Designing a minibinder against a hemerythrin-like protein

The target is a hemerythrin-like domain-containing protein from Bacilli.

Target sequence: MSGPSLRRADSHSLIHEAALEEARELTELLERSLCRGERDKAQGIAWIAVEHWESRTLQHAQSEEEGLYLEAVELKPQLRDVITALTRDHNLMRELAAEIKERLERGEMDEQVLQRFQALILIDQIHNRDEEEMVEKELEERRHGAVSGPKVDGPAAG

Starting binder sequence: MKYRKKFSNEDLRELARIFLKPYRIYTERRGESGELRRVKERLEKAVREGDDEAFLEAYREAYRLIYQ

Here is the predicted structure of the unmutated complex.
């Protein structure tokens, strides 16, 4: 029985990529607004973007730390160092989002705020790639190596 | 300040297009509740009316419903 669980994993990956793309588009709009001297617009966009990061980052990071990461280390203790590094990424993202929010609360909307949004995007991109390659792939290999169950559940994928 | 419009009508349309992409992805996978649809409709109405505050309120609510 591998149907719903596999589809949920694919759906979560697509939602995460869509959320990162939304963050990229908001940040590009922010950059253009700054270049045009449109400070009120830039400030509004920045508040939308930081709220997006905080809600997504906090929920996603917490869920992984409480679920996937614990399960990965229990199944493969040699992943502990990788999981520590991935958790560090989450903490960096929390720090950047908090600093952006503090600056915006002081009325600051400048290149320093933009730079931190760009860093969030790069950190999240690298983090998601590492997580897929170092954790999800390893867990996939354990399922295939431990159990040789039916492999015909996805004939359309071929 | 609070009374000054931050976004032109064109800006609101661009922000709405940015939002609607993840909205479609989410609803195709998880379904569209009546509550989420009504919030999307409020967001679209805010765009037509050029209402920044209504837009931001709808955006925040839709986002929380998507990621709850």
């Amino acid at each position: 029985m591998s149907g719903p669980s596999l589809r949920r994993a694919d759906s979560h990956s697509l939602i995460h990529e869509a959320a990162l793309e939304e963050a990229r588009e908001l940040t590009e709009l922010l950059e253009r607004s700054l270049c045009r001297g449109e400070r009120d617009k830039a400030q509004g966009i920045a508040w939308i973007a930081v709220e997006h990061w905080e809600s997504r980052t906090l929920q996603h990071a917490q869920s992984e730390e409480e679920g996937l990461y614990l399960e990965a280390v229990e199944l493969k203790p040699q992943l502990r160092d990788v999981i520590t590094a991935l958790t560090r990424d989450h903490n960096l993202m929390r720090e950047l989002a908090a600093e952006i929010k503090e600056r915006l609360e002081r009325g600051e909307m400048d290149e320093q705020v933009l730079q931190r949004f760009q860093a969030l995007i790069l950190i999240d991109q690298i983090h998601n790639r590492d997580e897929e390659e170092m954790v999800e792939k390893e867990l996939e290999e354990r399922r295939h190596g431990a159990v040789s169950g039916p492999k015909v559940d996805g004939p359309a994928a071929g | 300040m609070k009374y000054r419009k931050k976004f032109s009508n064109e800006d609101l349309r661009e922000l709405a297009r940015i939002f609607l992409k993840p909205y479609r992805i989410y609803t195709e996978r998880r379904g569209e509740s009546g509550e989420l649809r009504r919030v999307k409709e409020r967001l679209e109405k805010a765009v037509r009316e050029g209402d920044d505050e209504a837009f931001l309120e709808a955006y925040r609510e839709a986002y929380r419903l998507i990621y709850q």

All structures and outcomes here are computed predictions, with no experiment to confirm them.

The first variant, K6N/D11W/I18R/R60N, ranks far worse than the starting design. Originally, binder K6 touches target D40, D11 and R60 form salt bridges with target K41 and E51, and I18 rests against target E22, E25 and L26. Removing those charge pairs could be costly, but the variant cannot be placed reliably on the target, and no single substitution can be blamed.

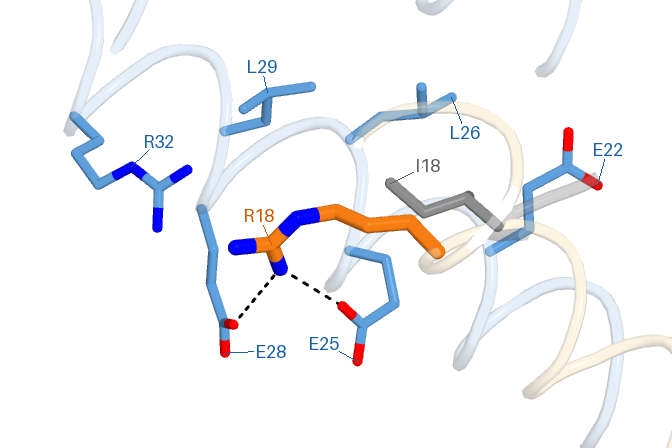
I18R near target E22, E25 and L26, with the old side chain in gray, the new one in orange and target residues in blue. Dashes in these pictures mark polar contacts in a single prediction; the text follows the consensus of the predictions, so the two can differ.

K6N/D11E/E41R/Y67F scores far below the starting design. Binder position 6 lets go of target D40, and E11 still touches target K41 but lacks the salt bridge. Binder F67 keeps the tyrosine's packing against target I15 and A19, while position 41 stays off the interface. The losses around target D40 and K41 may matter, though the substitutions are not tested separately.

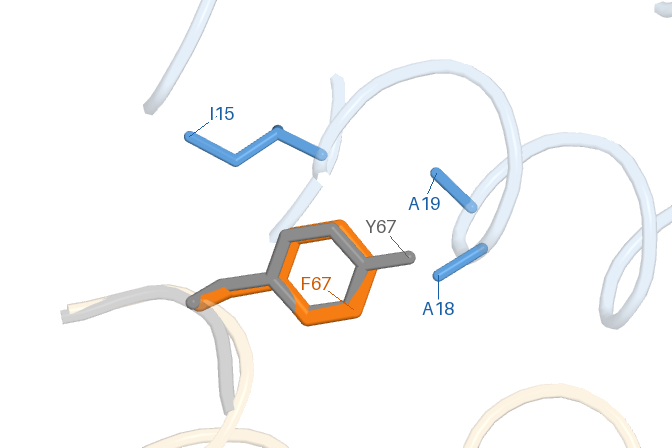
Y67F beside target I15, A18 and A19, with the old binder laid onto the new pose.

K6D/I18R is expected to be a weaker binder than the starting design. Binder R18 forms salt bridges with target E25 and E28, but gives up the isoleucine's packing against E22 and L26 and sits near the target's positively charged R32. Binder D6 loses touch with target D40, and the pose shifts. The new charge pairs apparently do not cover the losses.

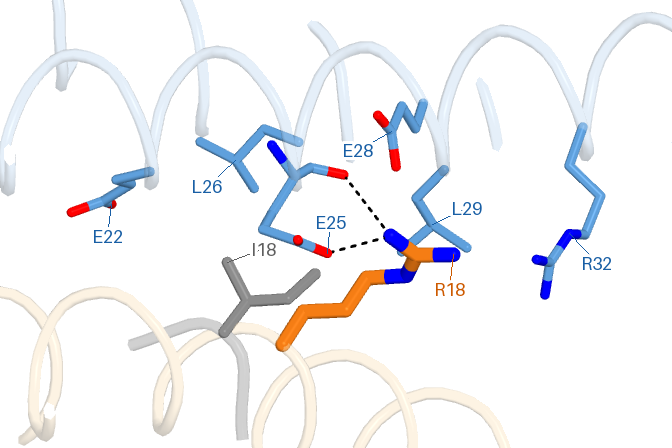
I18R among target E25, L26, E28 and R32.

Y59R ranks about level with the starting design and is not kept. In the binder's third helix, tyrosine hydrogen-bonds to target E22 and leans on target I48. Arginine makes a salt bridge with E22 but leaves I48, which looks like an even trade.

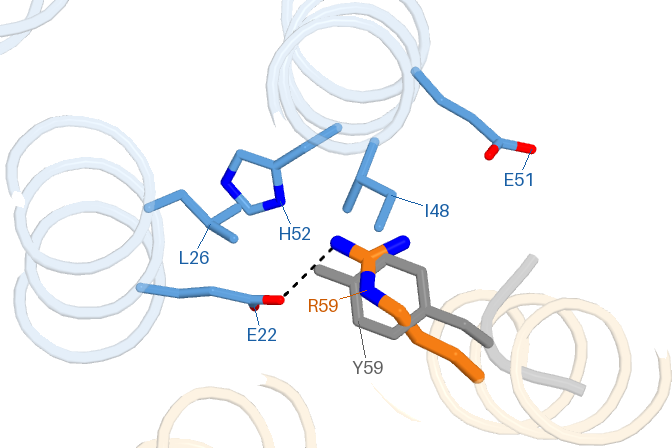
Y59R near target E22, I48 and H52.

With F7A/R29Y, the design ranks far worse than the start. Binder F7 lies against target K41 and G44, while R29 touches target S11 at the other end of the interface. Shrinking the phenylalanine plausibly removes useful packing, but no dependable bound arrangement emerges to show what either new residue does.

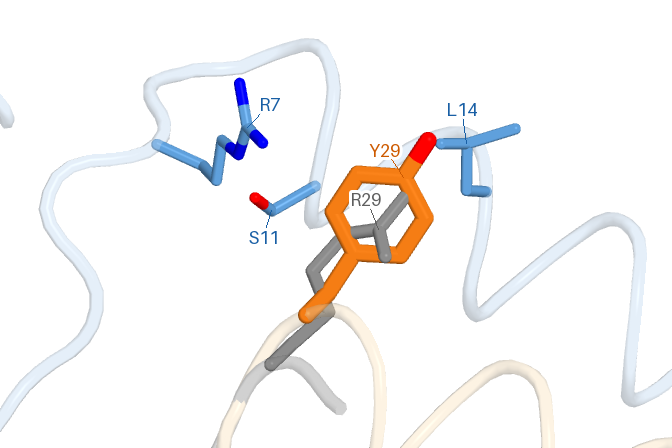
R29Y beside target R7, S11 and L14.

E14N scores below the starting design. The glutamate, in the binder's first helix, rests on target L29 and pairs with target R32. Asparagine holds neither contact, probably because it is shorter and uncharged.

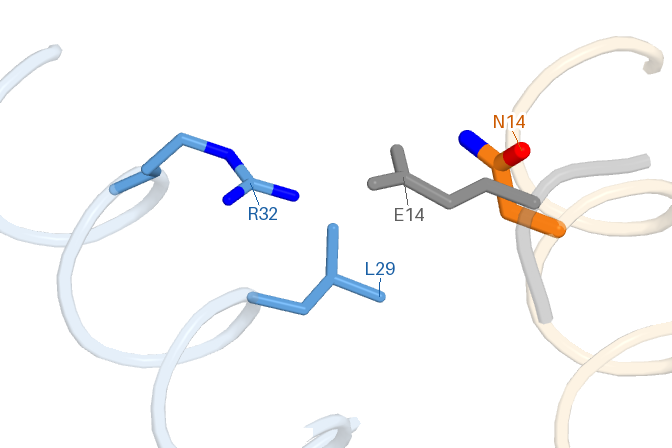
E14N next to target L29 and R32.

Y63R ranks better than the starting design and becomes the best design so far. Tyrosine touches and hydrogen-bonds to target H52. Arginine stays against H52, while forming a salt bridge with target E22 and a hydrogen bond to the backbone of target I48. A long, positive side chain seems well suited to reaching both target helices from here.

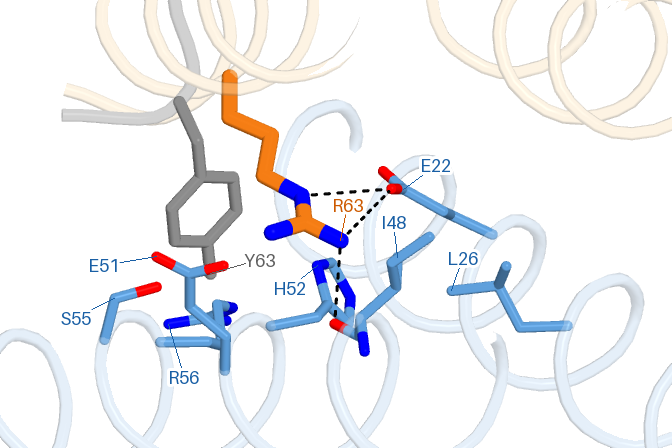
Y63R among target E22, I48 and H52.

Added to that design, Y67S is expected to make a far weaker binder. In the best design so far, this tyrosine near the binder's C-terminus packs against target A18, A19 and H52, and hydrogen-bonds to target E22 and the A18 backbone. Serine only grazes target R56, suggesting that a hydroxyl is of little use without the ring's bulk and reach.

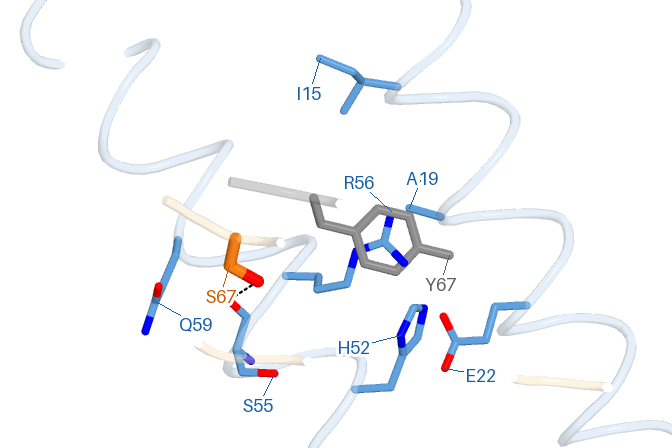
Y67S near target A19, E22, H52 and R56.

L15I leaves the ranking essentially unchanged, so leucine stays. Both isomers lie against target I48, and this first-helix position appears to tolerate a change in branching at the same size.

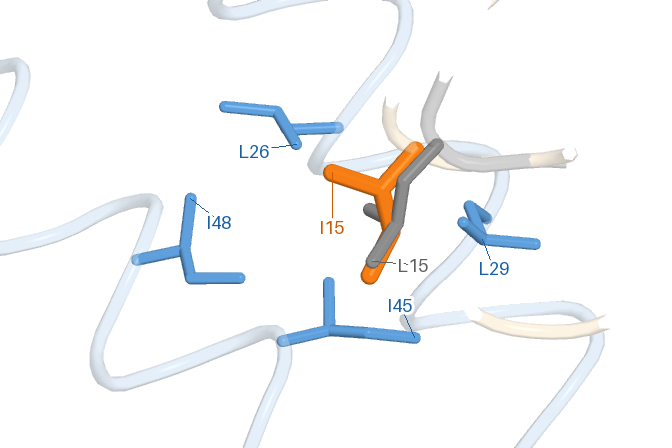
L15I facing target L26, L29, I45 and I48.

L15F ranks worse than the best design so far. Phenylalanine keeps the leucine's contact with target I48 and also reaches target L26, L29 and I45, so the contacts alone do not explain the drop. The ring may crowd a space that fits leucine or isoleucine.

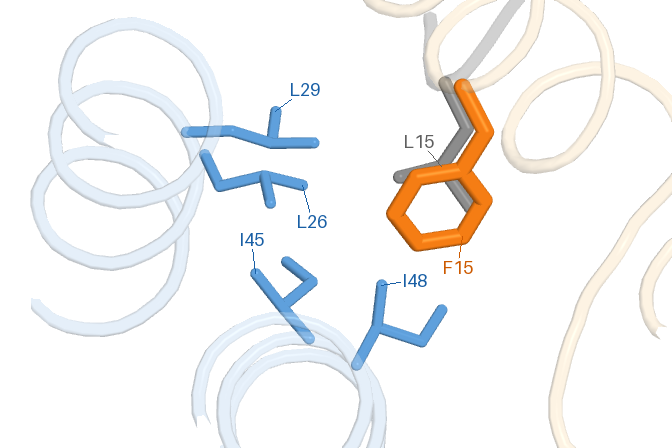
L15F facing target L26, L29, I45 and I48.

I25E scores on a par with the best design so far and is set aside. Isoleucine sits against target A18 and E21, whereas glutamate merely brushes A18. Gains elsewhere, including binder F7 settling against target K41 and I45, may offset the lost packing.

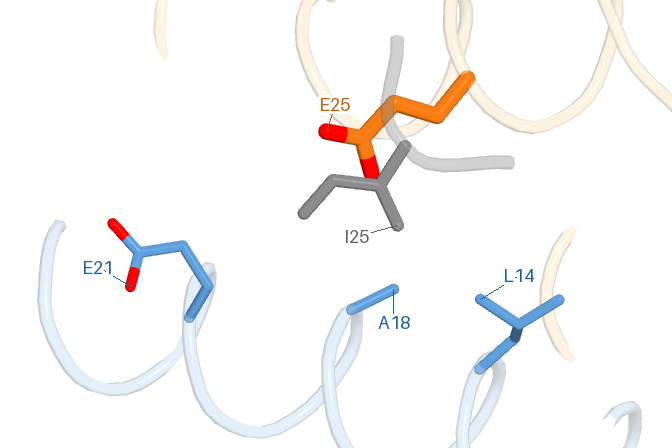
I25E beside target L14, A18 and E21.

R4H also ranks about the same and is not carried forward. The arginine, in the binder's N-terminal loop, hydrogen-bonds to target Q43, while histidine finds no lasting partner. That bond evidently contributes little.

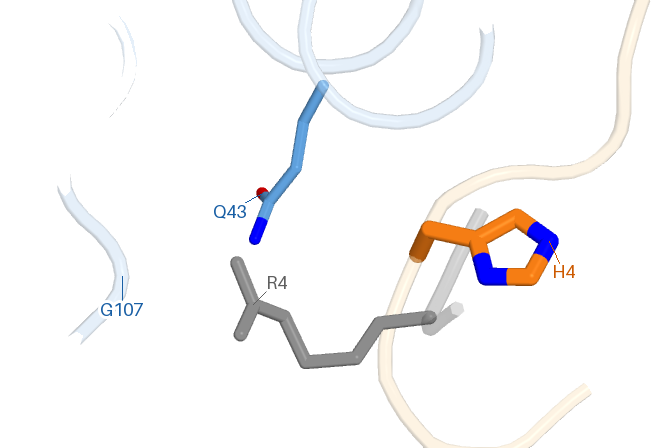
R4H near target Q43 and G107.

R29L/R30Y is expected to be a stronger binder, and joins Y63R in the best design so far. The two arginines, at the end of the binder's first helix, touch target L14 and hydrogen-bond to target S11, respectively. Now L29 covers target S11, L14 and I15, and Y30 also meets I15. This largely hydrophobic patch probably prefers nonpolar surfaces to charges, though the credit belongs to the pair.

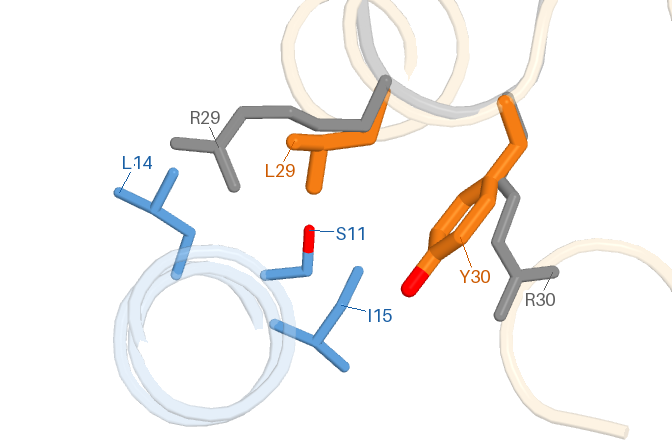
R29L and R30Y by target S11, L14 and I15, with the old binder laid onto the new pose.

F7R/K21Q scores far below this new best. Binder F7 spreads across target K41, G44, I45 and I48, and arginine retains none of those contacts. Binder K21 has a salt bridge with target E25, while glutamine only skims target E21 and E25. Either loss could matter. Glycine has no side chain, so the surface at target G44 plausibly suits a flat ring.

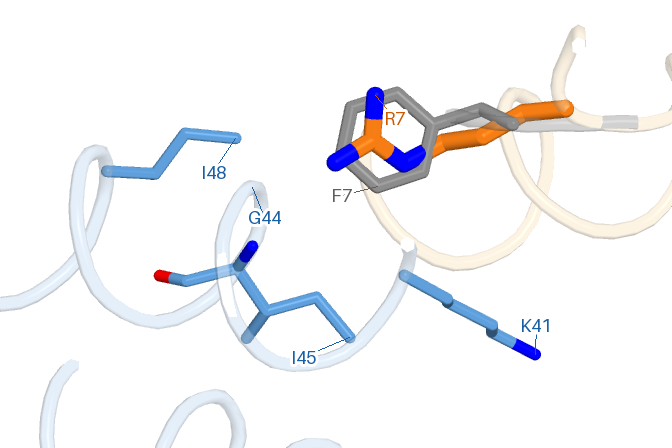
F7R near target K41, G44, I45 and I48.

K6V/I25V/K40R/Y59I ranks better, and all four substitutions enter the best design so far. Binder V6 keeps contact with target D40 but not G44, V25 reaches target L14 as well as A18, and position 40 stays off the interface. Binder I59 gives up the tyrosine's contacts with target E22 and I48, while binder R63, which had turned toward target E51, returns to E22 and the I48 backbone. A smaller residue at 59 may make room for it, but no variant isolates that effect.

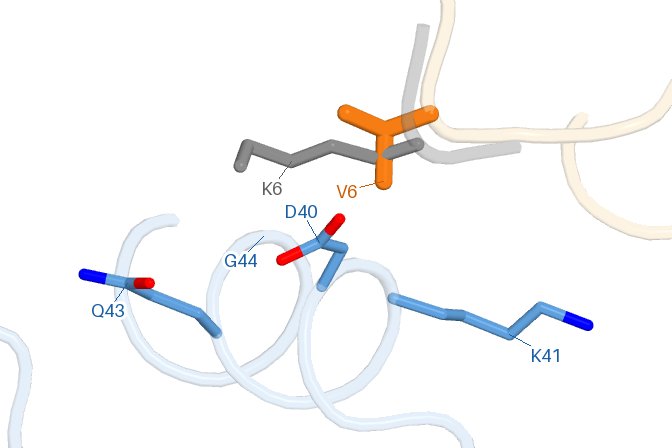
K6V beside target D40, K41 and G44.

E14I/I18L/R60E/R63M is expected to be a far weaker binder than the best design so far. Binder positions 14, 60 and 63 lose their salt bridges with target R32, E51 and E22, respectively, although M63 still touches target H52. Binder L18 holds target E25 and L26 but not E22. The lost charge pairing is a likely cause, with each substitution's share unknown.

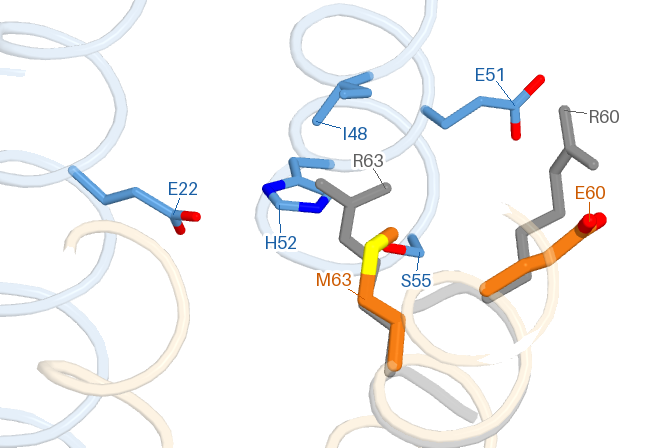
R63M and R60E near target E22, E51 and H52.

D11N/L15K ranks far worse than the best design so far. It neutralizes the aspartate that pairs with target K41 and puts a charge where leucine meets target L29 and I48. Both changes look chemically unfavorable, but the modelled complex is too uncertain to reveal new contacts.

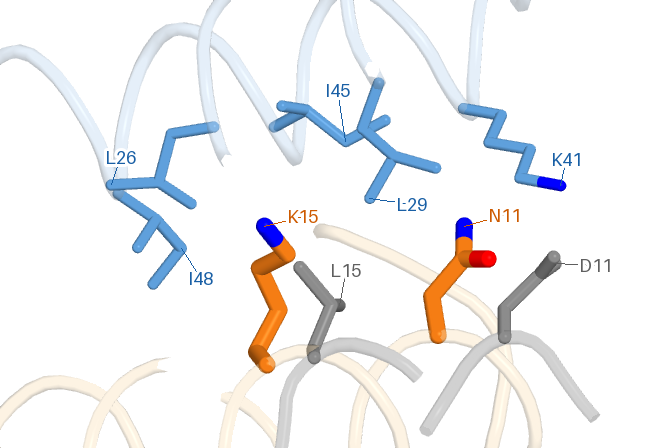
L15K and D11N near target L29, K41 and I48.

The best design overall carries K6V/I25V/R29L/R30Y/K40R/Y59I/Y63R. It ranks far better than the start, and its interface is predicted with confidence.

Final binder sequence: MKYRKVFSNEDLRELARIFLKPYRVYTELYGESGELRRVRERLEKAVREGDDEAFLEAIREARRLIYQ

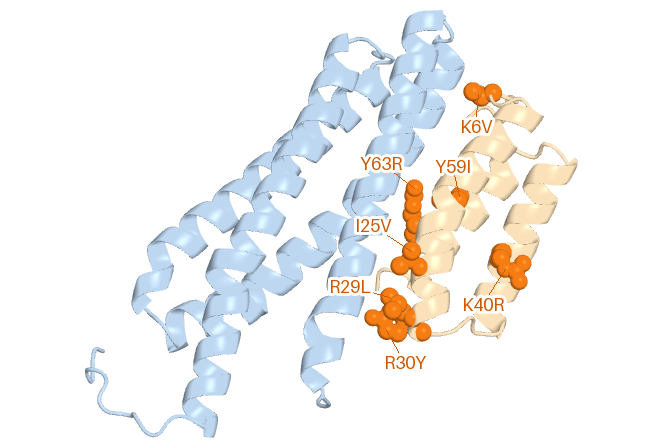
The final complex, with the target in pale blue, the binder in pale orange and side chains that differ from the start as orange spheres.

The predictions favor a binder that covers this target's hydrophobic patches and pairs with the charges around them. The packing comes from an aromatic F7 over target G44, I45 and I48, a medium-sized aliphatic residue at 15 against target I48, I18 against target L26, and a large Y67 by target I15 and H52. Binder L29, introduced together with Y30, covers target L14 and I15.

Among charged positions, single substitutions support arginine at binder 63 for target E22, and glutamate at 14 for target R32. Binder D11, K21 and R60 pair with target K41, E25 and E51, though the evidence for them comes only from combined changes. Binder positions 4, 25 and 59 are more forgiving.

The predictions argue against shrinking binder Y67 to serine, enlarging L15 to phenylalanine or trading E14 for asparagine. Combinations that remove F7, put a positive charge at 15 or 18, or break several salt bridges also fare poorly. Extra contacts alone do not ensure a better design: the size and charge of each side chain appear to matter more.